Interviewer: A phenylalanine juts from a helix beside a proline at this site. It belongs to a thioredoxin-dependent peroxiredoxin from the Terrabacteria group, and facing it is a 67-residue minibinder.

Target: MGGGDPADPFSQERAGLRAAAAPVTAVPGTDLPDPPMLDAGGTATSVSAARAGRPAVVVLYRGAWCPFCNVALRVYREQLQPELLARGIALIAVSPQHPDGSLTMREKHDLDFAVLSDPGNRLAISLGVLTAPSPEAREAQLALGLDLEAVNADGTTGLPMPTTAIVDGAGRLVWIDVHPDYATRTEPHQVLDALDGLGIQGGVRG

Starting binder: NDELIEKFLLAMIALGVSHTGSKEQKEAYEIYEKILEAVEEKYGKNLSYSELVEKLAEAVEEYIKNR

Folding the sequences together gives this model.
């Protein structure tokens, strides 16, 4: 941060995440953990409540402050959500932020899917995808005005690795894609291909 | 293309996108949104996530050099 390259702590953080052993994650075939959460208005909910019996694509993201998350959720709104709606499948985004961060993300990108707050990163922990900024990245974040302890509902600095999970209508985890390097994301076409290969369809309205 | 992605992160931090609750954060989001709209106007809305990040990184870098 002094006279060096200002991106060095984040570059080093990402390099470390790419070099680390792959996380031991939840295995398809088990029930998706269903901890209590908050909707964007601060009302109690959960992934089960938000999907309302439909299959769902559940996206764990870092927060409204993250530029990669802003790009990803906009891409999902434009390219993934319409396809999921046509199939009767819910799209649910989850982060550790206070509900006002969920509201900000939803309003900023005119999101028409559920955006939930998971205080304590309970879903990320259960899926095995919890991480935290490196000490150097944490210092750089604070110097730039980002305080994760203030942003996260539980007062910690914990963050999910960006993760996309597919659950079937019974709530079973059937697919998971984990991105330890937080600049990368599951692409919409990968989700759609997975849904097609698994034969996942929601109920017909009508 | 890690170098371009790292420049994108740096440029977004320099624009103040990472700040919370500040006037600078609001102004930074407005600049970012205009850049995003210009990229989508030029390349369409069918870019993959990774393609869009690369194009945004290029556009933000150019914005910073020219402001």
């Amino acid at each position: 941060m002094g006279g060096g390259d200002p991106a060095d702590p984040f570059s080093q953080e990402r390099a470390g995440l790419r070099a680390a052993a792959a996380p031991v994650t939840a295995v398809p075939g088990t029930d998706l953990p269903d901890p209590p959460m908050l909707d964007a208005g601060g009302t109690a909910t959960s992934v089960s409540a938000a999907r309302a019996g439909r299959p769902a694509v559940v996206v764990l993201y870092r927060g409204a402050w993250c530029p990669f998350c802003n790009v990803a959720l906009r891409v999902y709104r434009e390219q993934l959500q319409p396809e999921l709606l046509a199939r009767g499948i819910a799209l649910i985004a989850v982060s550790p932020q206070h509900p006002d961060g969920s509201l900000t993300m939803r309003e900023k990108h005119d999101l028409d899917f559920a955006v939930l707050s998971d205080p304590g990163n309970r879903l990320a922990i259960s899926l095995g995808v919890l991480t935290a900024p490196s000490p150097e990245a944490r210092e750089a974040q604070l110097a730039l005005g980002l305080d994760l302890e203030a942003v996260n509902a539980d007062g910690t600095t914990g963050l999910p690795m960006p993760t996309t999970a597919i659950v079937d209508g019974a709530g079973r985890l059937v697919w998971i894609d984990v991105h330890p390097d937080y600049a990368t994301r599951t692409e919409p076409h990968q989700v759609l291909d997975a849904l097609d290969g698994l034969g996942i369809q929601g109920g017909v309205r009508g | 293309n890690d170098e371009l992605i790292e420049k994108f992160l740096l440029a977004m931090i320099a624009l103040g996108v990472s700040h919370t609750g500040s006037k600078e954060q609001k102004e930074a989001y407005e600049i970012y949104e205009k850049i995003l709209e210009a990229v989508e106007e030029k390349y369409g809305k069918n870019l993959s996530y990774s393609e869009l990040v690369e194009k945004l990184a290029e556009a933000v870098e150019e914005y910073i050099k020219n402001r």

What are the comparisons based on?

Designer: Structures and outcomes alike come from computer prediction, with nothing measured. Each variant substitutes binder residues and is compared with the running best, initially the starting design.

Interviewer: In the binder's first helix, I5 rests on that phenylalanine, target F68, and M12 on target P67. Does I5V/M12E hurt predicted binding?

Designer: No, it is essentially unchanged, so neither substitution is kept. The pose shifts, but both new side chains retain those partners, which may explain the tolerance.

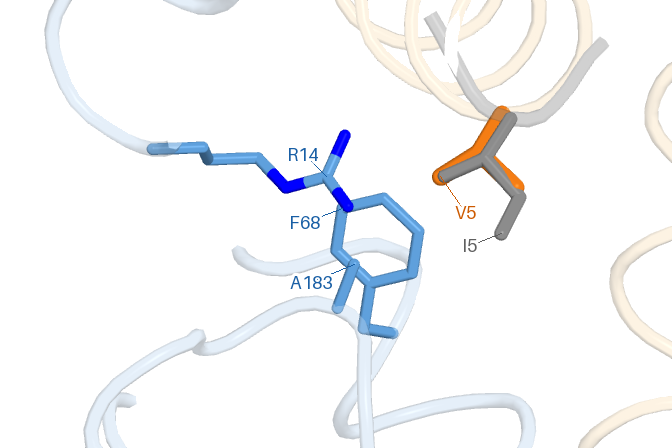
I5V near target R14, F68 and A183, with the old side chain gray, the new one orange and target residues blue. Here and below, any dashes link polar atoms that lie close in one sampled model; the discussion ignores those that don't recur across predictions.

Interviewer: Binder H19, in a loop, grazes target G145. Y49, in the third helix, lies against target V71, A72 and A183 through R185, hydrogen-bonding to A183's backbone. Is H19N/Y49L predicted to be enhancing, neutral or detrimental?

Designer: Detrimental, so it is dropped. N19 grazes target D100, while L49 reaches V75 and Y76 but leaves A183 and T184. The pose moves, costing binder D2 its salt bridges. Losing the aromatic ring may contribute.

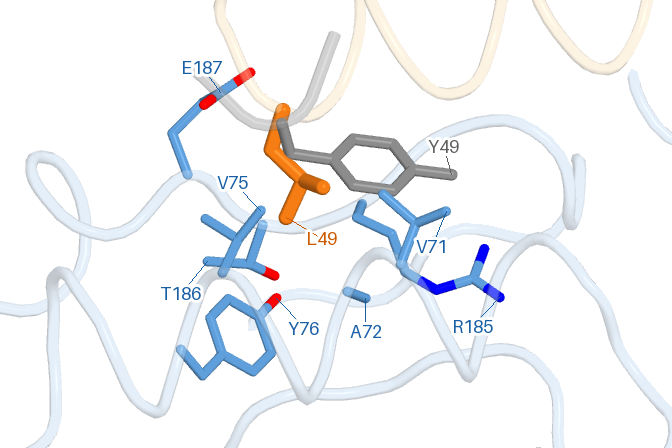
Y49L near target V71, A72, V75 and Y76.

Interviewer: D2 forms those salt bridges with target R14 and R18, and second-helix Y32 brushes target N70 and V71. Is D2F/Y32D expected to be at least as good as the running best?

Designer: Yes, it matches it without replacing it. F2 leans on R18 and D32 pairs with target K108, perhaps offsetting the lost bridges.

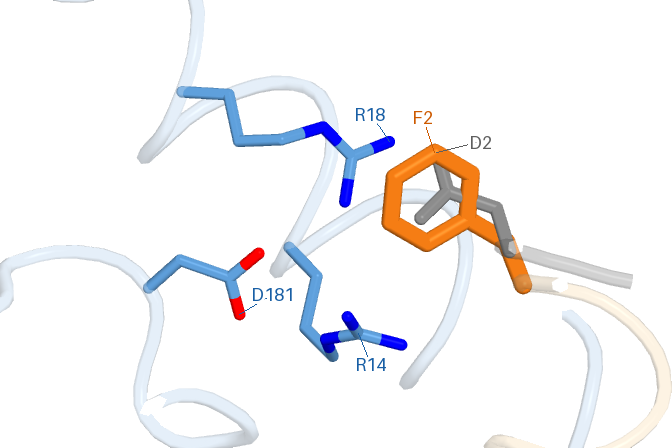
D2F near target R14 and R18.

Interviewer: Binder L9 nestles against target F10, P67 and F68, and E40 pairs with target R74. Does L9I/E40R weaken modelled binding?

Designer: No, it stays level, and the running best stands. I9 loses P67. R40 sits near the like-charged R74 but pairs with target E78, plausibly an even trade.

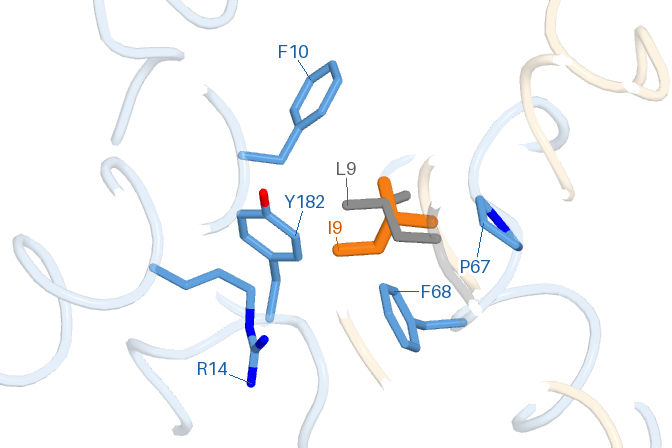
L9I near target F10, P67 and F68.

Interviewer: The binder's loop residue V17 only skims target W65. How would you classify V17I?

Designer: Neutral in the prediction, and not adopted. I17 merely skims W65 and target K108, apparently adding little buried surface.

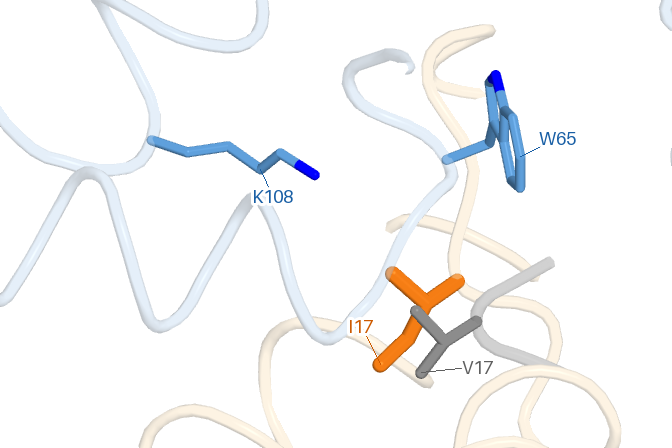
V17I near target W65 and K108.

Interviewer: With E40 paired to target R74 and binder S48 just reaching target E187, does E40R/S48T measure up to the running best?

Designer: It is predicted to tie, so nothing is carried forward. R40 again exchanges one salt bridge for another, with E78, and T48 remains peripheral.

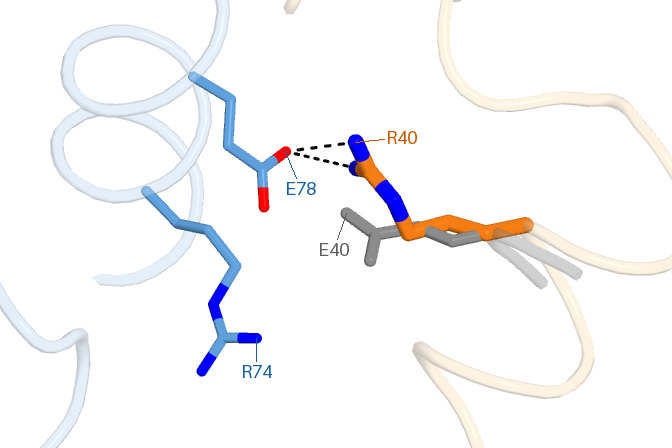
E40R near target R74 and E78.

Interviewer: Y32 has its faint contacts with target N70 and V71, and E40 its bridge to R74. Does Y32L/E40K harm predicted binding?

Designer: No, it helps, and becomes the running best. K40 pairs with E78 despite nearby R74, and L32 brushes target N70 and H109. Binder Y29 gains a hydrogen bond to N70 and packing against N70 and T104. The smaller leucine may let Y29 settle in, though neither substitution is isolated.

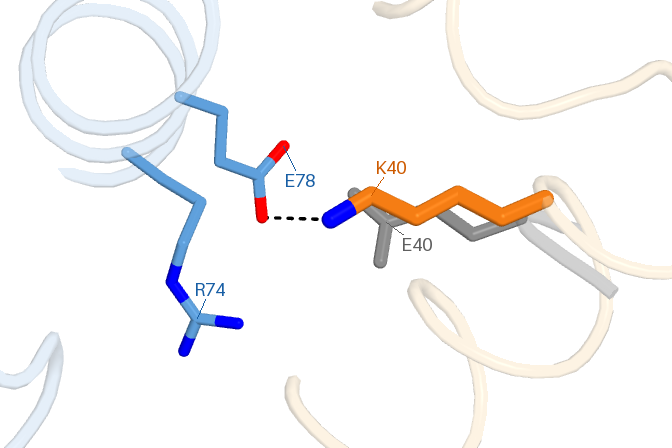
E40K near target R74 and E78.

Interviewer: In this design, V17 lightly touches target G145 and L146. Is V17I enhancing, neutral or detrimental here?

Designer: Enhancing, by the prediction, and it is kept. I17 packs against target W65, binder S18 joins it there and hydrogen-bonds to G145's backbone, and binder I13 reaches L146. The extra carbon seems to help seat the loop. Since the same substitution was neutral earlier, its value appears to depend on the surrounding design.

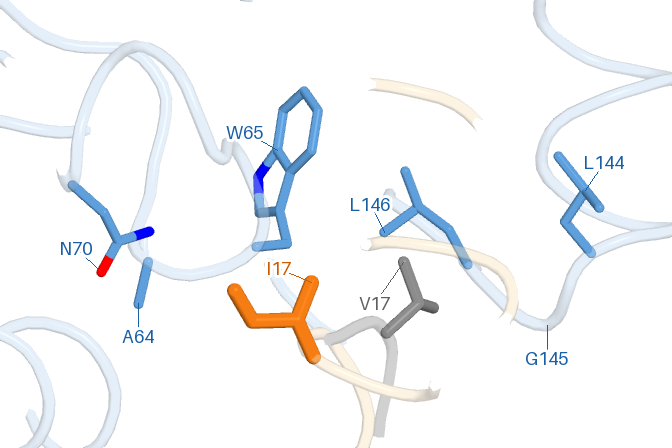
V17I near target W65, G145 and L146.

Interviewer: Now I17 rests on W65, and H19 hydrogen-bonds to target G145's backbone. Does I17A/H19F hold the standard of the running best?

Designer: No, it is predicted to fall far short and is discarded. F19 gains contacts with target F10, W65 and L146, but A17 hardly reaches W65, and binder S18 and I13 lose packing. The new ring apparently cannot replace that arrangement, or itself disturbs it.

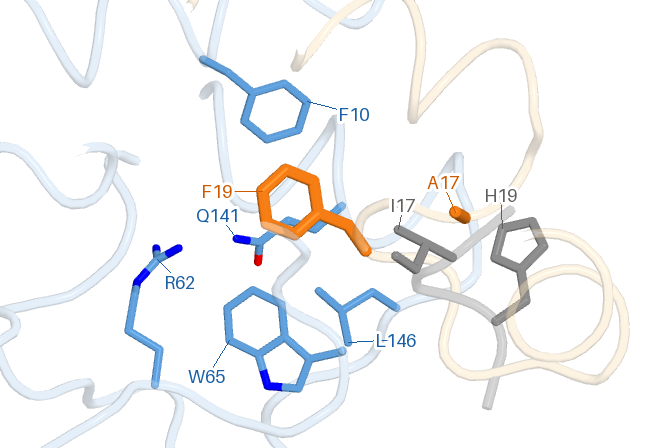
I17A/H19F near target F10, W65 and L146, with the old binder laid onto the new pose.

Interviewer: Binder E6 contacts target F10 and S11 and pairs with R14, but lies near the acidic D8. Binder S50 hydrogen-bonds to target E187 through both backbone and side chain. Does E6D/S50E hurt?

Designer: No, predicted binding improves, and both are carried forward. D6 keeps the R14 bridge without crowding D8, and binder L10 trades target F10 for P6 and A7. Reduced repulsion there may help. E50 keeps the backbone bond but puts like charge beside E187, so the contacts suggest no benefit from it.

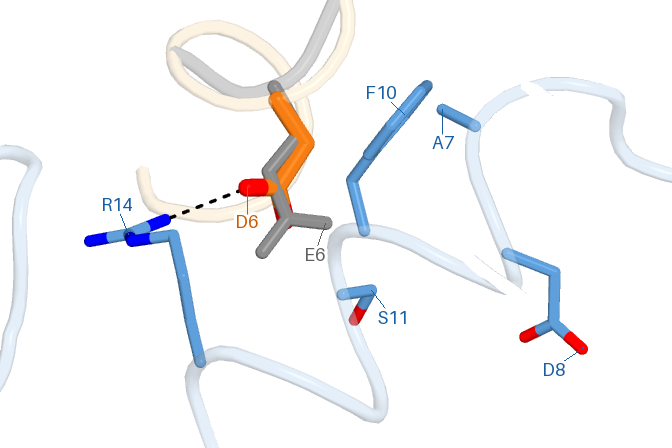
E6D near target D8, F10, S11 and R14.

Interviewer: D6 holds that R14 bridge, and Y49 spans the target patch from V71 to R185. How do you classify D6V/Y49R?

Designer: Strongly detrimental in the prediction, and rejected. V6 has no stable partner. R49 pairs with target E187 but loses V71 and approaches positive R185. Either the missing acid or the missing ring could be responsible.

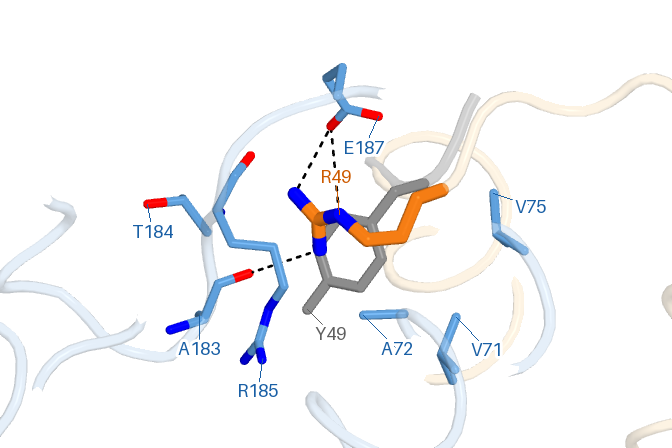
Y49R near target V75, R185 and E187.

Interviewer: I17 sits on target W65 and K40 pairs with target E78. Can I17V/K40E keep up with the running best?

Designer: No, its predicted binding is far weaker, so both reversions are dropped. V17 still meets W65, but binder I13 loses L146, and E40 finds no lasting partner, not even R74. Both losses may count.

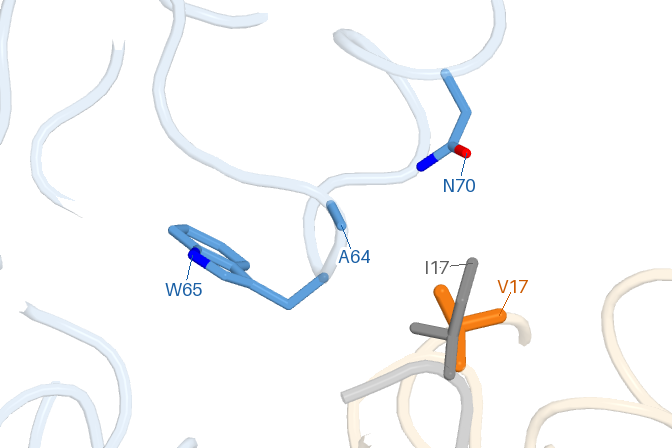
I17V near target A64, W65 and N70.

Interviewer: Binder F8 covers target P67, F68 and V71, and binder V53 touches the latter two. Does F8V/V53K damage modelled binding?

Designer: Yes, severely, and it is set aside. V8 loses steady contact. K53 retains F68 and hydrogen-bonds to target A183's backbone, but leaves V71. Removing a ring and introducing charge probably both suit this nonpolar patch poorly.

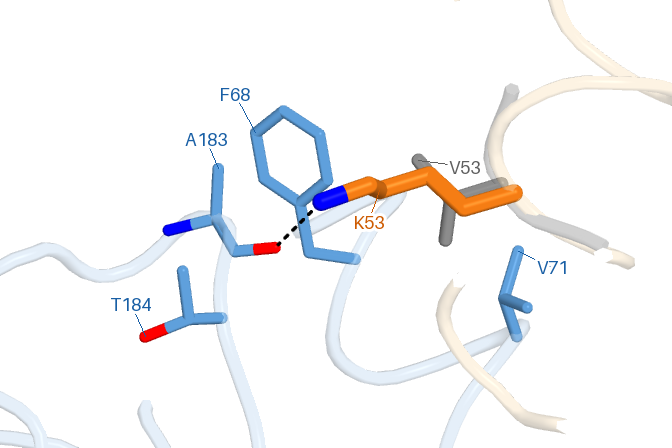
V53K near target F68, V71 and A183.

Interviewer: D2 bridges to target R14 and R18, and Y49's hydroxyl can bond to A183's backbone. Which category does D2E/Y49F fall into?

Designer: Predicted neutral, leaving the running best in place. E2 keeps only the R14 bridge and nears target D181. F49 loses the A183 bond but keeps most packing and adds F68, suggesting the ring matters more than the hydroxyl.

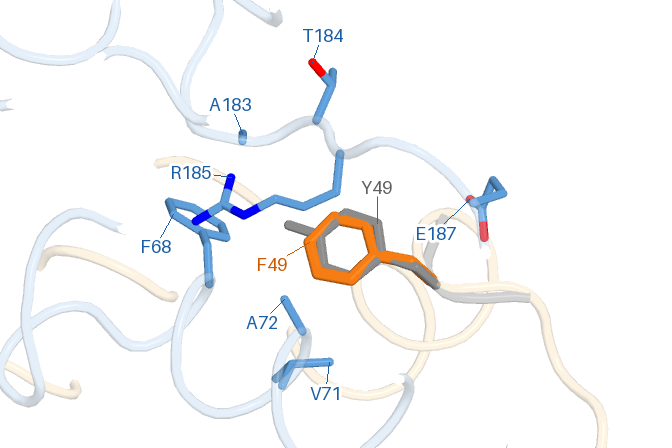
Y49F near target F68, V71, A183 and R185.

Interviewer: F8 lies across target P67, F68 and V71, while binder Q25 grazes target T104. Does F8M/Q25R clear the bar?

Designer: No, the prediction puts it far below, and it is not retained. R25 packs against T104, but M8 holds only F68, and binder L56 and T20 lose target V71 and D100. A flexible methionine may not fill the ring's space, though R25 could share responsibility.

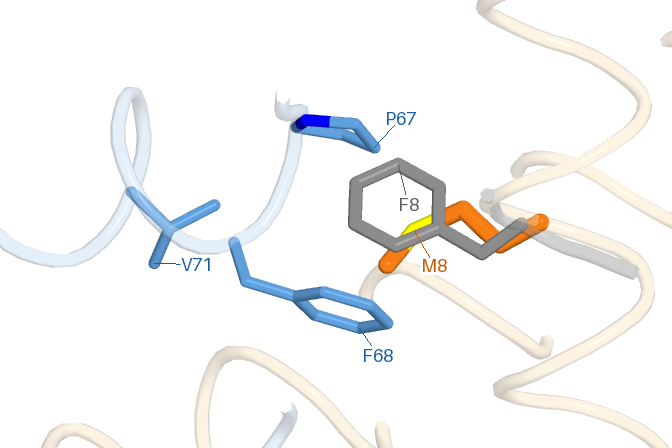
F8M near target P67, F68 and V71.

Interviewer: Binder E3, early in the first helix, sits near the like-charged target D5. Does E3P cost any predicted binding?

Designer: No, it is about the same, and E3 stays. P3 makes no persistent contact, so the repulsion it removes is probably minor.

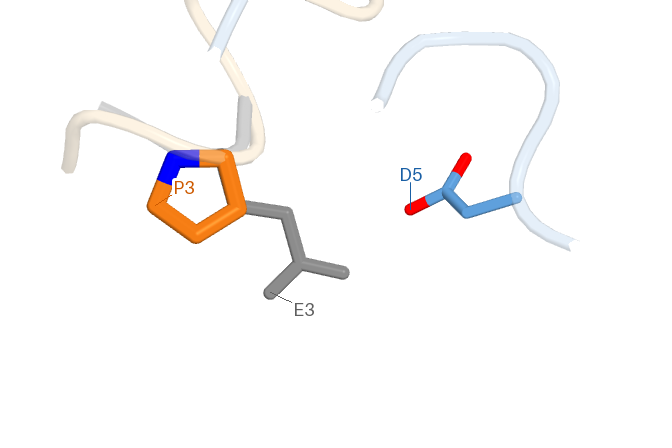
E3P near target D5.

Interviewer: Which design comes out best overall?

Designer: The one carrying E6D/V17I/Y32L/E40K/S50E. It is predicted to bind far better than the start, with a confidently modelled interface.

Final binder: NDELIDKFLLAMIALGISHTGSKEQKEAYEILEKILEAVKEKYGKNLSYEELVEKLAEAVEEYIKNR

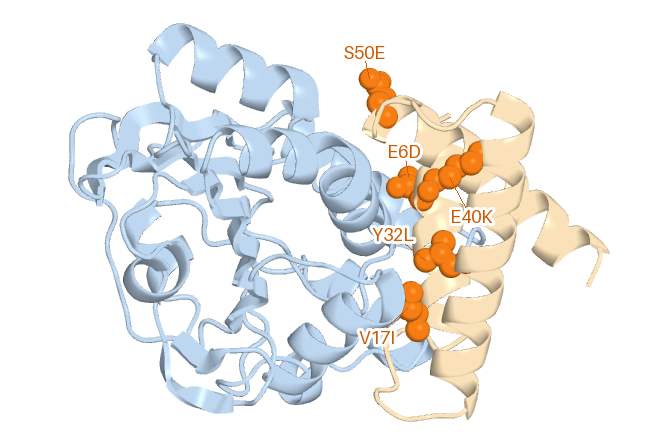
The final complex, with the target pale blue, the binder pale orange and side chains differing from the start as orange spheres.

Interviewer: What does this target want from a binder?

Designer: The predictions favor a nonpolar center over target P67, F68 and V71, built from binder F8, L9 and V53, with an aromatic ring at binder position 49 alongside. In the loop, they favor isoleucine at 17 against target W65, supported by I13, S18 and H19, while binder Y29 meets target N70. At the edges, they favor a short acid at binder position 6 for target R14 and lysine at 40 for target E78. Binder positions 2, 3, 5 and 12 look tolerant.

They argue against shrinking binder F8 or I17, replacing Y49 with a nonaromatic residue, charging position 53 or removing the acid at 6. Those warnings come from paired substitutions, so each position's share remains uncertain.